The target is the NIF system FeS cluster assembly NifU C-terminal domain-containing protein.

Target sequence: MREKVEAALQQVRPALLADGGDVQLIDVKDGVVKVKLTGACGGCPMATMTLKGGIERVLKEKVPGVKEVVAV

Starting antibody Fv, with heavy (HC) and light (LC) chains each numbered sequentially: VH: QVQLVQSGAEVKKPGASVKVSCKASGYTSPASPLNWMRQAPGQGLEWMGWILELFDMAKYADKFQGRVTFTLDTSISTAYMELSRLRSDDTAVYYCARGKILANYFAYWGQGTLVTVSS VL: DVVMTQSPLSLPVTLGQPASISCRSSQSLLYSNGDNLLHWYLQKPGQSPQLLIYKASNRASGVPDRFSGSGSGTDFTLKISRVEAEDVGVYYCMQSFPDPATFGQGTKLEIK

The two are predicted to dock like this:
């Protein structure tokens, strides 16, 4: 599962990197994916919730067994 | 620098639909939501929702849910807002607006599009 | 929805005098990262809104330093130290989180 999650995250990272943000995979356990939002993506609750929701949608679509994404 | 240029004014009858365009010149991030607002004559601003390219997501304010649709044509850098089943109280100037990357405040605004709904 | 309440709704001011506009929110806009997600816009006659102040106290690019914002939590103030003729228009506060984004009713600043 972790490898598929990483591959899916690589599809969204270029847009974030171009605008001074990033997403890092921290952990994958029991269908729960833990990510860290950094740079321009970190610290703002609206940006964090929007990115978490969007990343969750992408991962559920592309990676069977993903249940939830948590931002740390 | 981003400039947002909207389509021209429209006059519609009740029950019709309107589609307003918002074309960006300059770079716009797929991670920067494009927001839509409206302003009835002599009234304040009202947020209608946003569209976000990065995740193919849109959010609509509850009062517009089911009547409004946001779309993007990224090949021509243009966003669209379509409002259906128009009523006279939908008469307003409609604005597109966006911030810099993931900003939750709007630094760039279109010039506005007057939509008049009258019988 | 978060209700934004501006005061006053009409603000006649003598040129060169200070002006102050209050904005109150129905819930705290102070978030754990220390940001207040409260922003100020000016809509000059016949124009689109323009950003003045973001995150309560930061001036947007090109905004004169006679404009300042302050406040935290639920109470915010926009101040103009010396009103000029070009400052005429309607001032809106806006909260940008949670959804839906909501605006104050507007404060119309006029020269008397």
């Amino acid at each position: 599962m972790r490898e598929k999650v990483e591959a899916a995250l690589q599809q969204v990272r270029p847009a974030l990197l171009a605008d001074g943000g990033d997403v890092q995979l921290i952990d994958v356990k029991d269908g729960v994916v833990k990510v860290k939002l950094t740079g321009a993506c970190g610290g703002c609750p609206m940006a964090t919730m929007t990115l978490k929701g969007g990343i969750e949608r992408v991962l559920k679509e592309k990676v069977p067994g993903v249940k939830e994404v948590v931002a740390v | 620098q981003v400039q947002l240029v909207q389509s021209g004014a429209e006059v519609k009858k009740p029950g019709a639909s309107v589609k307003v365009s918002c074309k960006a010149s300059g770079y716009t991030s797929p991670a920067s939501p494009l927001n839509w607002m409206r302003q009835a004559p002599g009234q304040g601003l009202e947020w209608m929702g946003w569209i976000l390219e990065l995740f193919d997501m849109a959010k609509y304010a509850d009062k517009f849910q089911g009547r409004v649709t946001f779309t993007l044509d990224t090949s021509i850098s243009t966003a669209y807002m379509e409002l259906s089943r128009l009523r006279s109280d939908d008469t307003a100037v409609y604005y597109c607006a966006r911030g810099k990357i993931l900003a939750n405040y709007f630094a760039y605004w279109g010039q506005g599009t007057l939509v008049t709904v009258s019988s | 929805d978060v209700v934004m309440t501006q005061s006053p709704l009409s603000l006649p001011v003598t040129l060169g005098q200070p002006a102050s506009i209050s904005c109150r929110s129905s819930q705290s806009l102070l978030y754990s990262n220390g940001d207040n997600l409260l922003h100020w816009y000016l809509q000059k006659p016949g124009q689109s809104p323009q950003l003045l102040i973001y995150k309560a106290s930061n001036r947007a690019s090109g905004v004169p330093d006679r404009f300042s914002g302050s406040g935290s939590g639920t109470d915010f103030t926009l101040k103009i130290s010396r009103v000029e003729a070009e400052d005429v228009g309607v001032y809106y506060c806006m909260q940008s989180f949670p959804d839906p984004a909501t605006f104050g009713q507007g404060t119309k600043l006029e020269i008397k």

Every structure and binding outcome here is computed, and none is measured.

## Mutant 1: HC D56E

Problem: HC D56, in CDR-H2, makes a backbone hydrogen bond with target R57. Is predicted binding better with D56E?

Solution: No, about the same, so the starting design remains the baseline. The bond persists, probably because it depends little on side-chain length, and HC W50 gains contact with target T50.

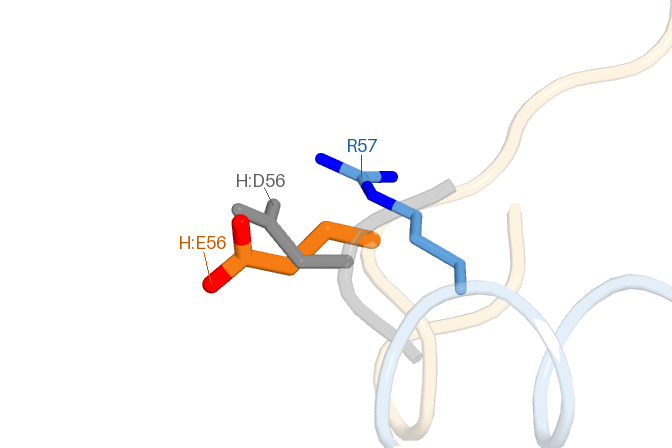
HC D56E beside target R57, with the old side chain gray, the new one orange and the target blue. Only one of the repeated predictions is pictured each time, with dashes for its possible hydrogen bonds; only those that persist from model to model count as bonds in the text.

## Mutant 2: HC I101M

Problem: HC I101, in CDR-H3, rests against target D19 and A40. Does I101M make the modelled antibody stick better?

Solution: No, predicted binding stays roughly where it is. Methionine reaches the same residues, suggesting that branching is unnecessary. HC W50 meets target T50, while LC N33 loses its packing against target G43.

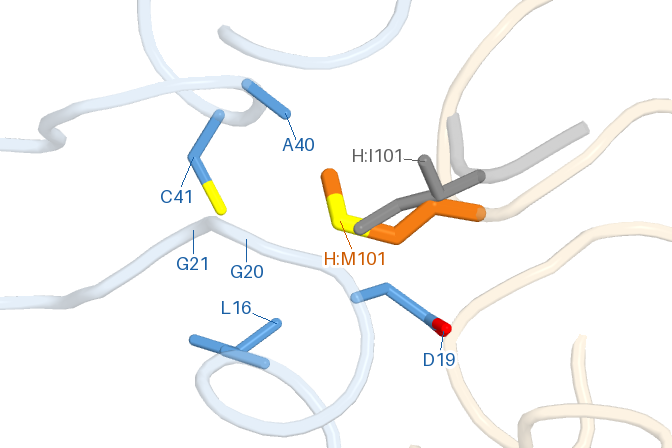
HC I101M near target L16, D19 and A40.

## Mutant 3: HC F55Q

Problem: HC F55, in CDR-H2, nestles among target V12, L51, G54, I55 and V58. Would F55Q strengthen the predicted grip?

Solution: No, it greatly weakens the predicted grip, and the antibody cannot be placed reliably. Polar glutamine is probably a poor substitute for a ring on this hydrophobic, helical surface.

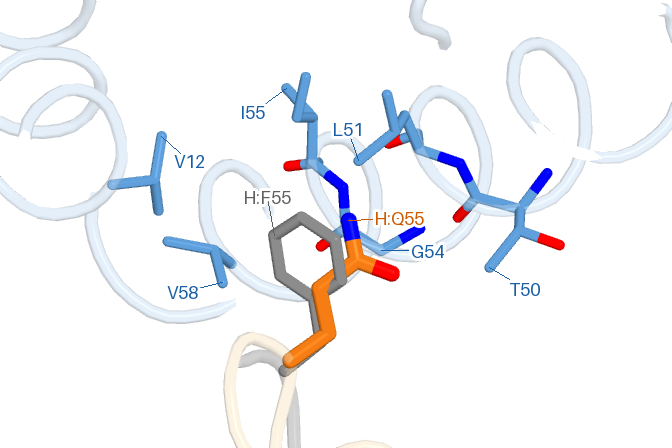
HC F55Q overlaid on the baseline pose, among target V12, L51, I55 and V58.

## Mutant 4: HC S29H

Problem: HC S29, in CDR-H1, grazes target A15 and D19. Which is predicted to bind more strongly, S29H or the baseline?

Solution: The baseline is predicted to be stronger. The mutant's position is uncertain, so contacts cannot explain the loss, though a rigid ring may fit poorly here.

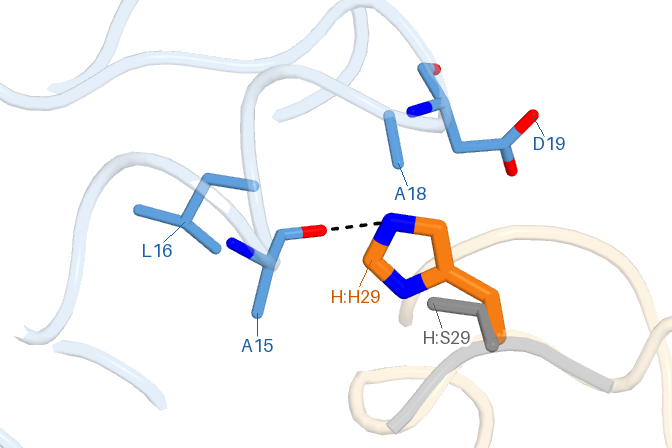
HC S29H near target A15, L16, A18 and D19.

## Mutant 5: LC Y31F

Problem: LC Y31, in CDR-L1, lies against target P45. Would dropping Y31F mean missing a better predicted binder?

Solution: No, it is predicted to bind about the same. The ring still meets P45, so the hydroxyl seems dispensable. HC W50 gains target T50, while packing on target A40 and G43 is lost.

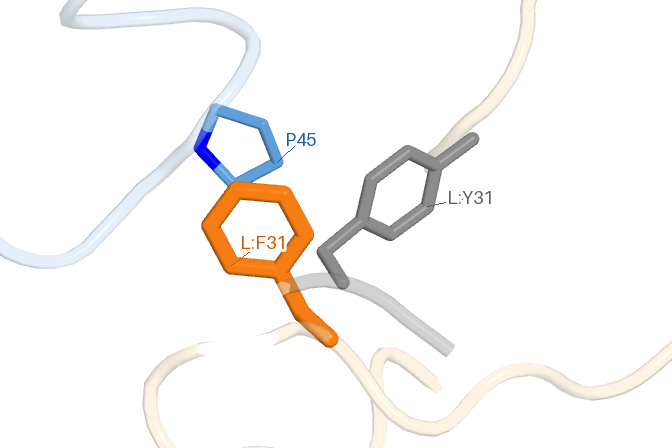
LC Y31F beside target P45.

## Mutant 6: LC F97Y

Problem: LC F97, in CDR-L3, covers target P45, M46 and M49. Is predicted binding diminished with F97Y?

Solution: No, it is essentially unchanged in the model. Tyrosine keeps the same partners, and its hydroxyl apparently fits without adding anything useful.

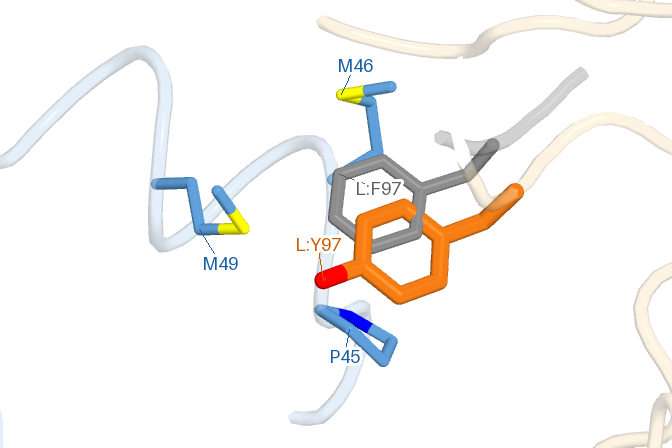
LC F97Y with target P45, M46 and M49.

## Mutant 7: LC F97H

Problem: The baseline still has LC F97 against target P45, M46 and M49. Is predicted binding better with F97H?

Solution: No, about the same. Histidine keeps only P45, and HC contacts with target A40 and L51 lapse. However, HC W50, F55 and M57 pick up target M49, T50 and G53 respectively, which may compensate.

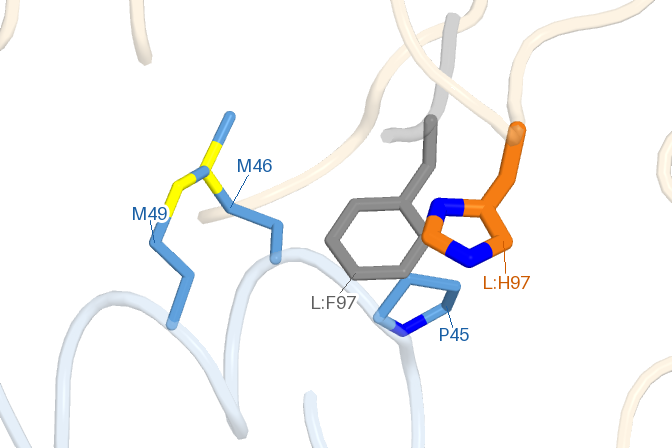
LC F97H with target P45, M46 and M49.

## Mutant 8: HC Y27N

Problem: HC Y27, in CDR-H1, only brushes target A18 and D19. Does Y27N make the modelled antibody stick better?

Solution: No, predicted binding hardly moves. Asparagine makes no lasting contact, suggesting that the peripheral ring contributes little.

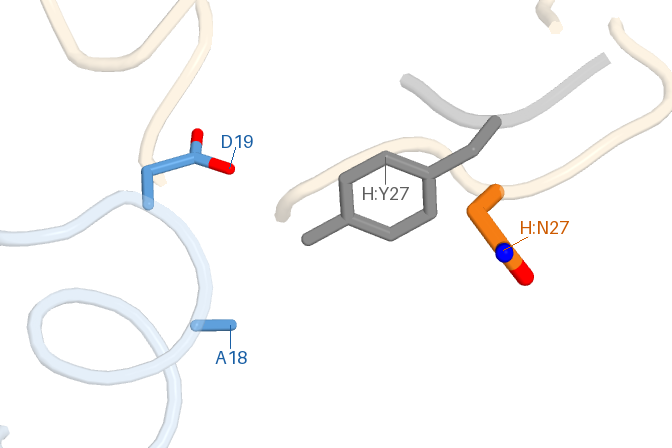
HC Y27N near target A18 and D19.

## Mutant 9: HC S29M and HC L102F

Problem: HC S29 skims target A15 and D19, while HC L102, in CDR-H3, touches target A47 and L51. Would S29M with L102F strengthen the predicted grip?

Solution: No, it stays roughly level. HC M29 meets target D19, HC F102 adds target T50, and HC A31 forms a backbone hydrogen bond with D19. LC N33 loses packing on target G43. Extra contacts need not bring a net gain.

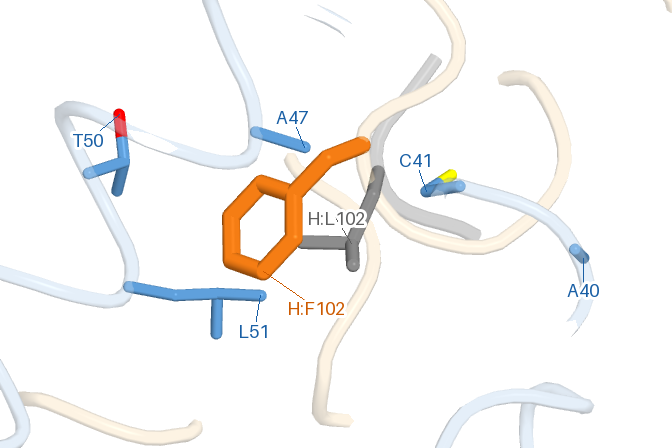
HC L102F near target A47, T50 and L51.

## Mutant 10: LC N33L

Problem: LC N33, in CDR-L1, touches target G43 and hydrogen-bonds to its backbone. How does N33L rank against the baseline?

Solution: The baseline is predicted to bind more strongly, and the mutant has no dependable pose. Leucine's side chain cannot hydrogen-bond, which probably explains the loss.

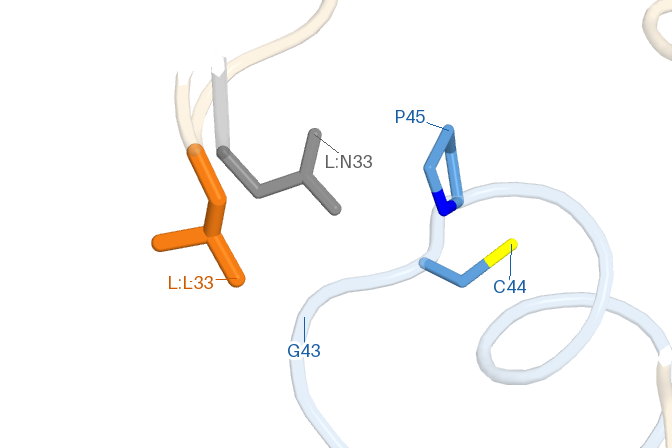
LC N33L overlaid on the baseline pose, beside target G43, C44 and P45.

## Mutant 11: HC N104W and LC L37F

Problem: HC N104, in CDR-H3, touches target M46, and LC L37, in CDR-L1, touches target P45. Would dropping the N104W and L37F pair mean missing a better predicted binder?

Solution: Yes, keep it: predicted binding improves, and this becomes the baseline. HC W104 spans target M46, A47 and T50, and LC F37 covers target C44 and P45, although LC N33 loses packing on target G43. The rings probably cover this largely nonpolar patch more fully, but neither change can be credited alone.

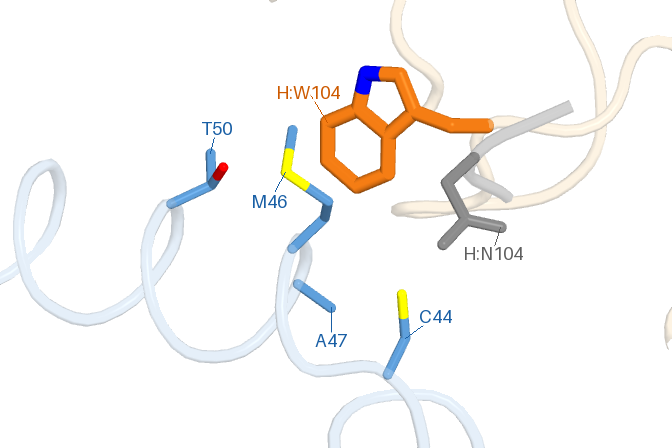
HC N104W with target C44, M46, A47 and T50.

## Mutant 12: LC A101I

Problem: LC A101, in CDR-L3, has no consistent contact with the target. Is predicted binding diminished with A101I?

Solution: No, it is enhanced in the model, and the change joins the baseline. Isoleucine also lacks a steady contact here, so its effect may be indirect, perhaps through loop packing. HC M57 gains target G53 and G54, and HC L102 gains target A40. HC P30 leaves target A15, and HC I101 leaves target L16 and A40.

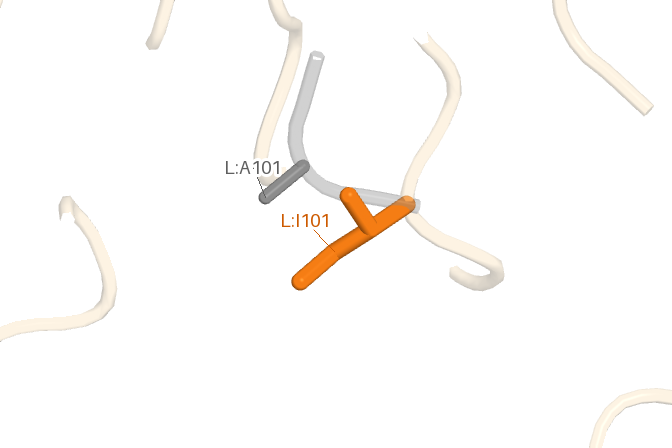
LC A101I, with no target residue close enough to draw.

## Mutant 13: LC P98T

Problem: LC P98, also in CDR-L3, makes no lasting target contact. Is predicted binding better with P98T?

Solution: Yes, better, and the change is carried forward. Threonine only grazes target M46, but HC L102 picks up target A47 and L51, and LC Y31 reaches target G43. Removing proline's backbone constraint may let the loops settle more favorably.

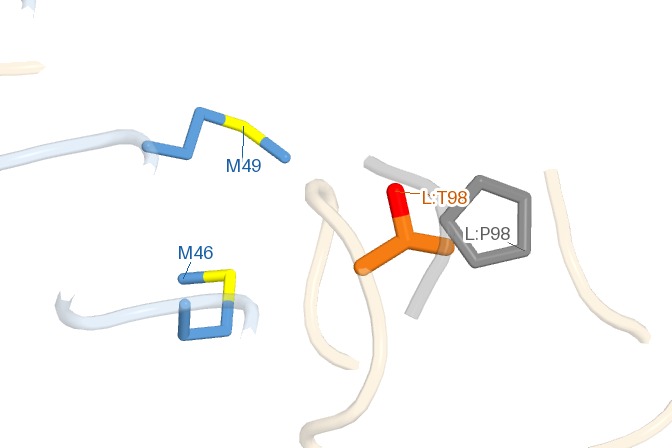
LC P98T near target M46 and M49.

## Mutant 14: HC F55E

Problem: HC F55 still sits among target V12, L51, G54, I55 and V58. Does F55E make the modelled antibody stick better?

Solution: No, it makes predicted binding far worse. Glutamate keeps only G54, while HC L54 loses target A15 and HC L102 loses target A47 and L51. As with glutamine, lost hydrophobic packing is the likely cause, and burying a charge would also be costly.

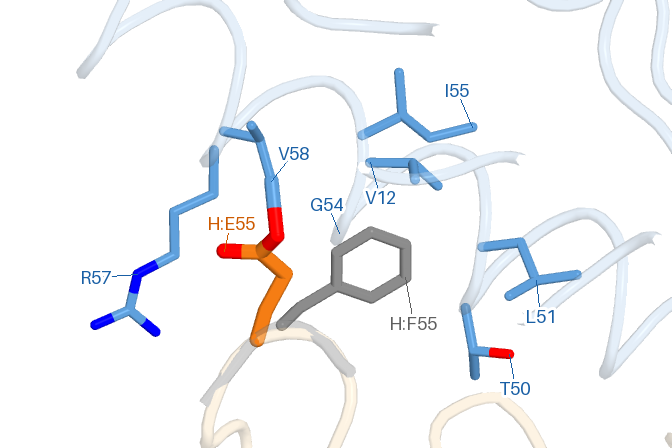
HC F55E among target V12, L51, G54, I55 and V58.

## Mutant 15: HC I101S and LC F37N

Problem: HC I101 now touches target D19, and LC F37 covers target C44 and P45. Would HC I101S with LC F37N strengthen the predicted grip?

Solution: No, it stays roughly level, and the baseline stands. Serine hydrogen-bonds to D19's backbone and side chain, asparagine keeps only P45, and HC L102 loses target A47 and L51. The polar gains may offset the lost packing.

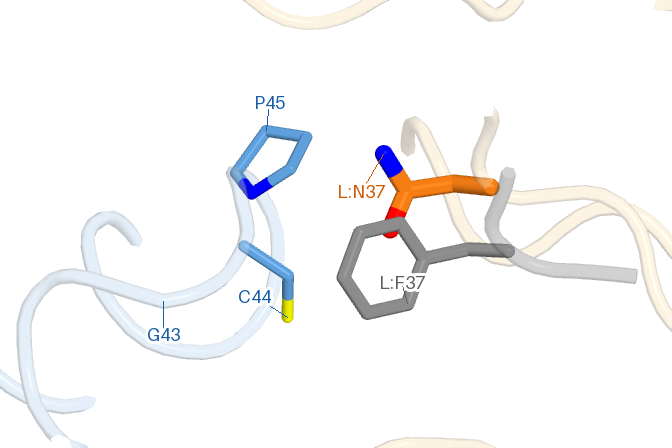
LC F37N beside target G43, C44 and P45.

## Mutant 16: HC L52I and HC I101G

Problem: HC L52, in CDR-H2, has no stable target contact, and HC I101 leans on target D19. How does L52I with I101G rank against the baseline?

Solution: The mutant is predicted to be stronger, and both changes are kept. HC I52 just brushes target T50, HC G101 grazes target D19, and HC L102 loses target A47 and L51. These contacts do not explain the gain, and neither change is tested alone.

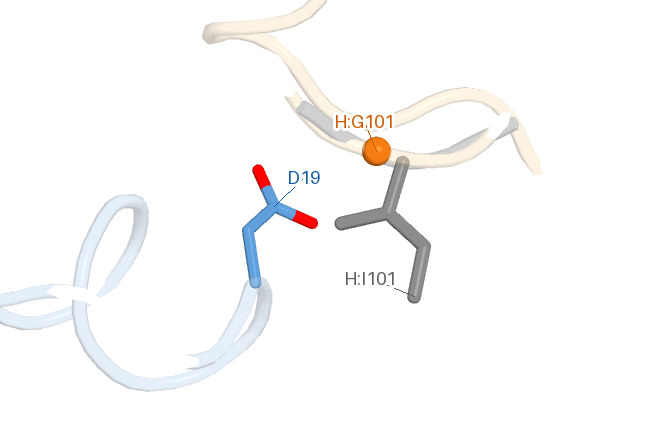
HC I101G near target D19.

## What the predictions favor

Mutant 16 is the best overall, with far better predicted binding than the start. It carries HC L52I, I101G and N104W, plus LC L37F, P98T and A101I.

Final sequence: VH: QVQLVQSGAEVKKPGASVKVSCKASGYTSPASPLNWMRQAPGQGLEWMGWIIELFDMAKYADKFQGRVTFTLDTSISTAYMELSRLRSDDTAVYYCARGKGLAWYFAYWGQGTLVTVSS VL: DVVMTQSPLSLPVTLGQPASISCRSSQSLLYSNGDNFLHWYLQKPGQSPQLLIYKASNRASGVPDRFSGSGSGTDFTLKISRVEAEDVGVYYCMQSFTDPITFGQGTKLEIK

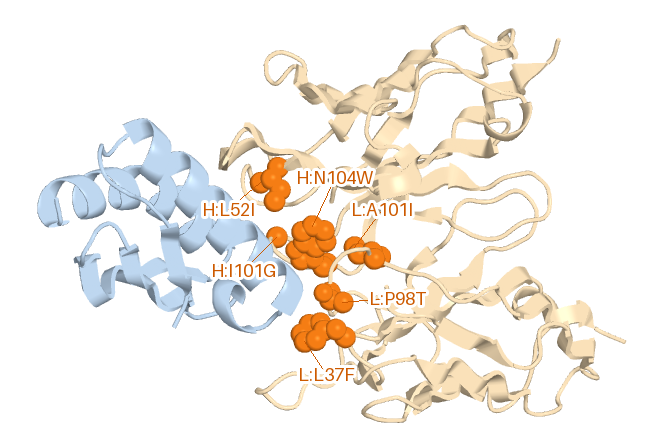
The final complex, with the target pale blue, the antibody pale orange and side chains that differ from the start as orange spheres.

The predictions favor a hydrophobic ring at HC 55, against target L51, G54, I55 and V58, with HC D56 and M57 engaging target R57 nearby. They also favor nonpolar cover from target C44 to T50, supplied by HC W104 and LC Y31, F37, F97 and I101, the last of which reaches target M46 in the final model. Small polar side chains provide hydrogen bonds, LC N33 to the target G43 backbone and HC S29 to target D19.

HC 101 appears not to need bulk, LC 31 and 97 accept other rings, and positions with little direct contact, such as LC 98 and 101, can still matter. The predictions argue against histidine at HC 29, leucine at LC 33 and, above all, a polar or charged replacement for HC F55.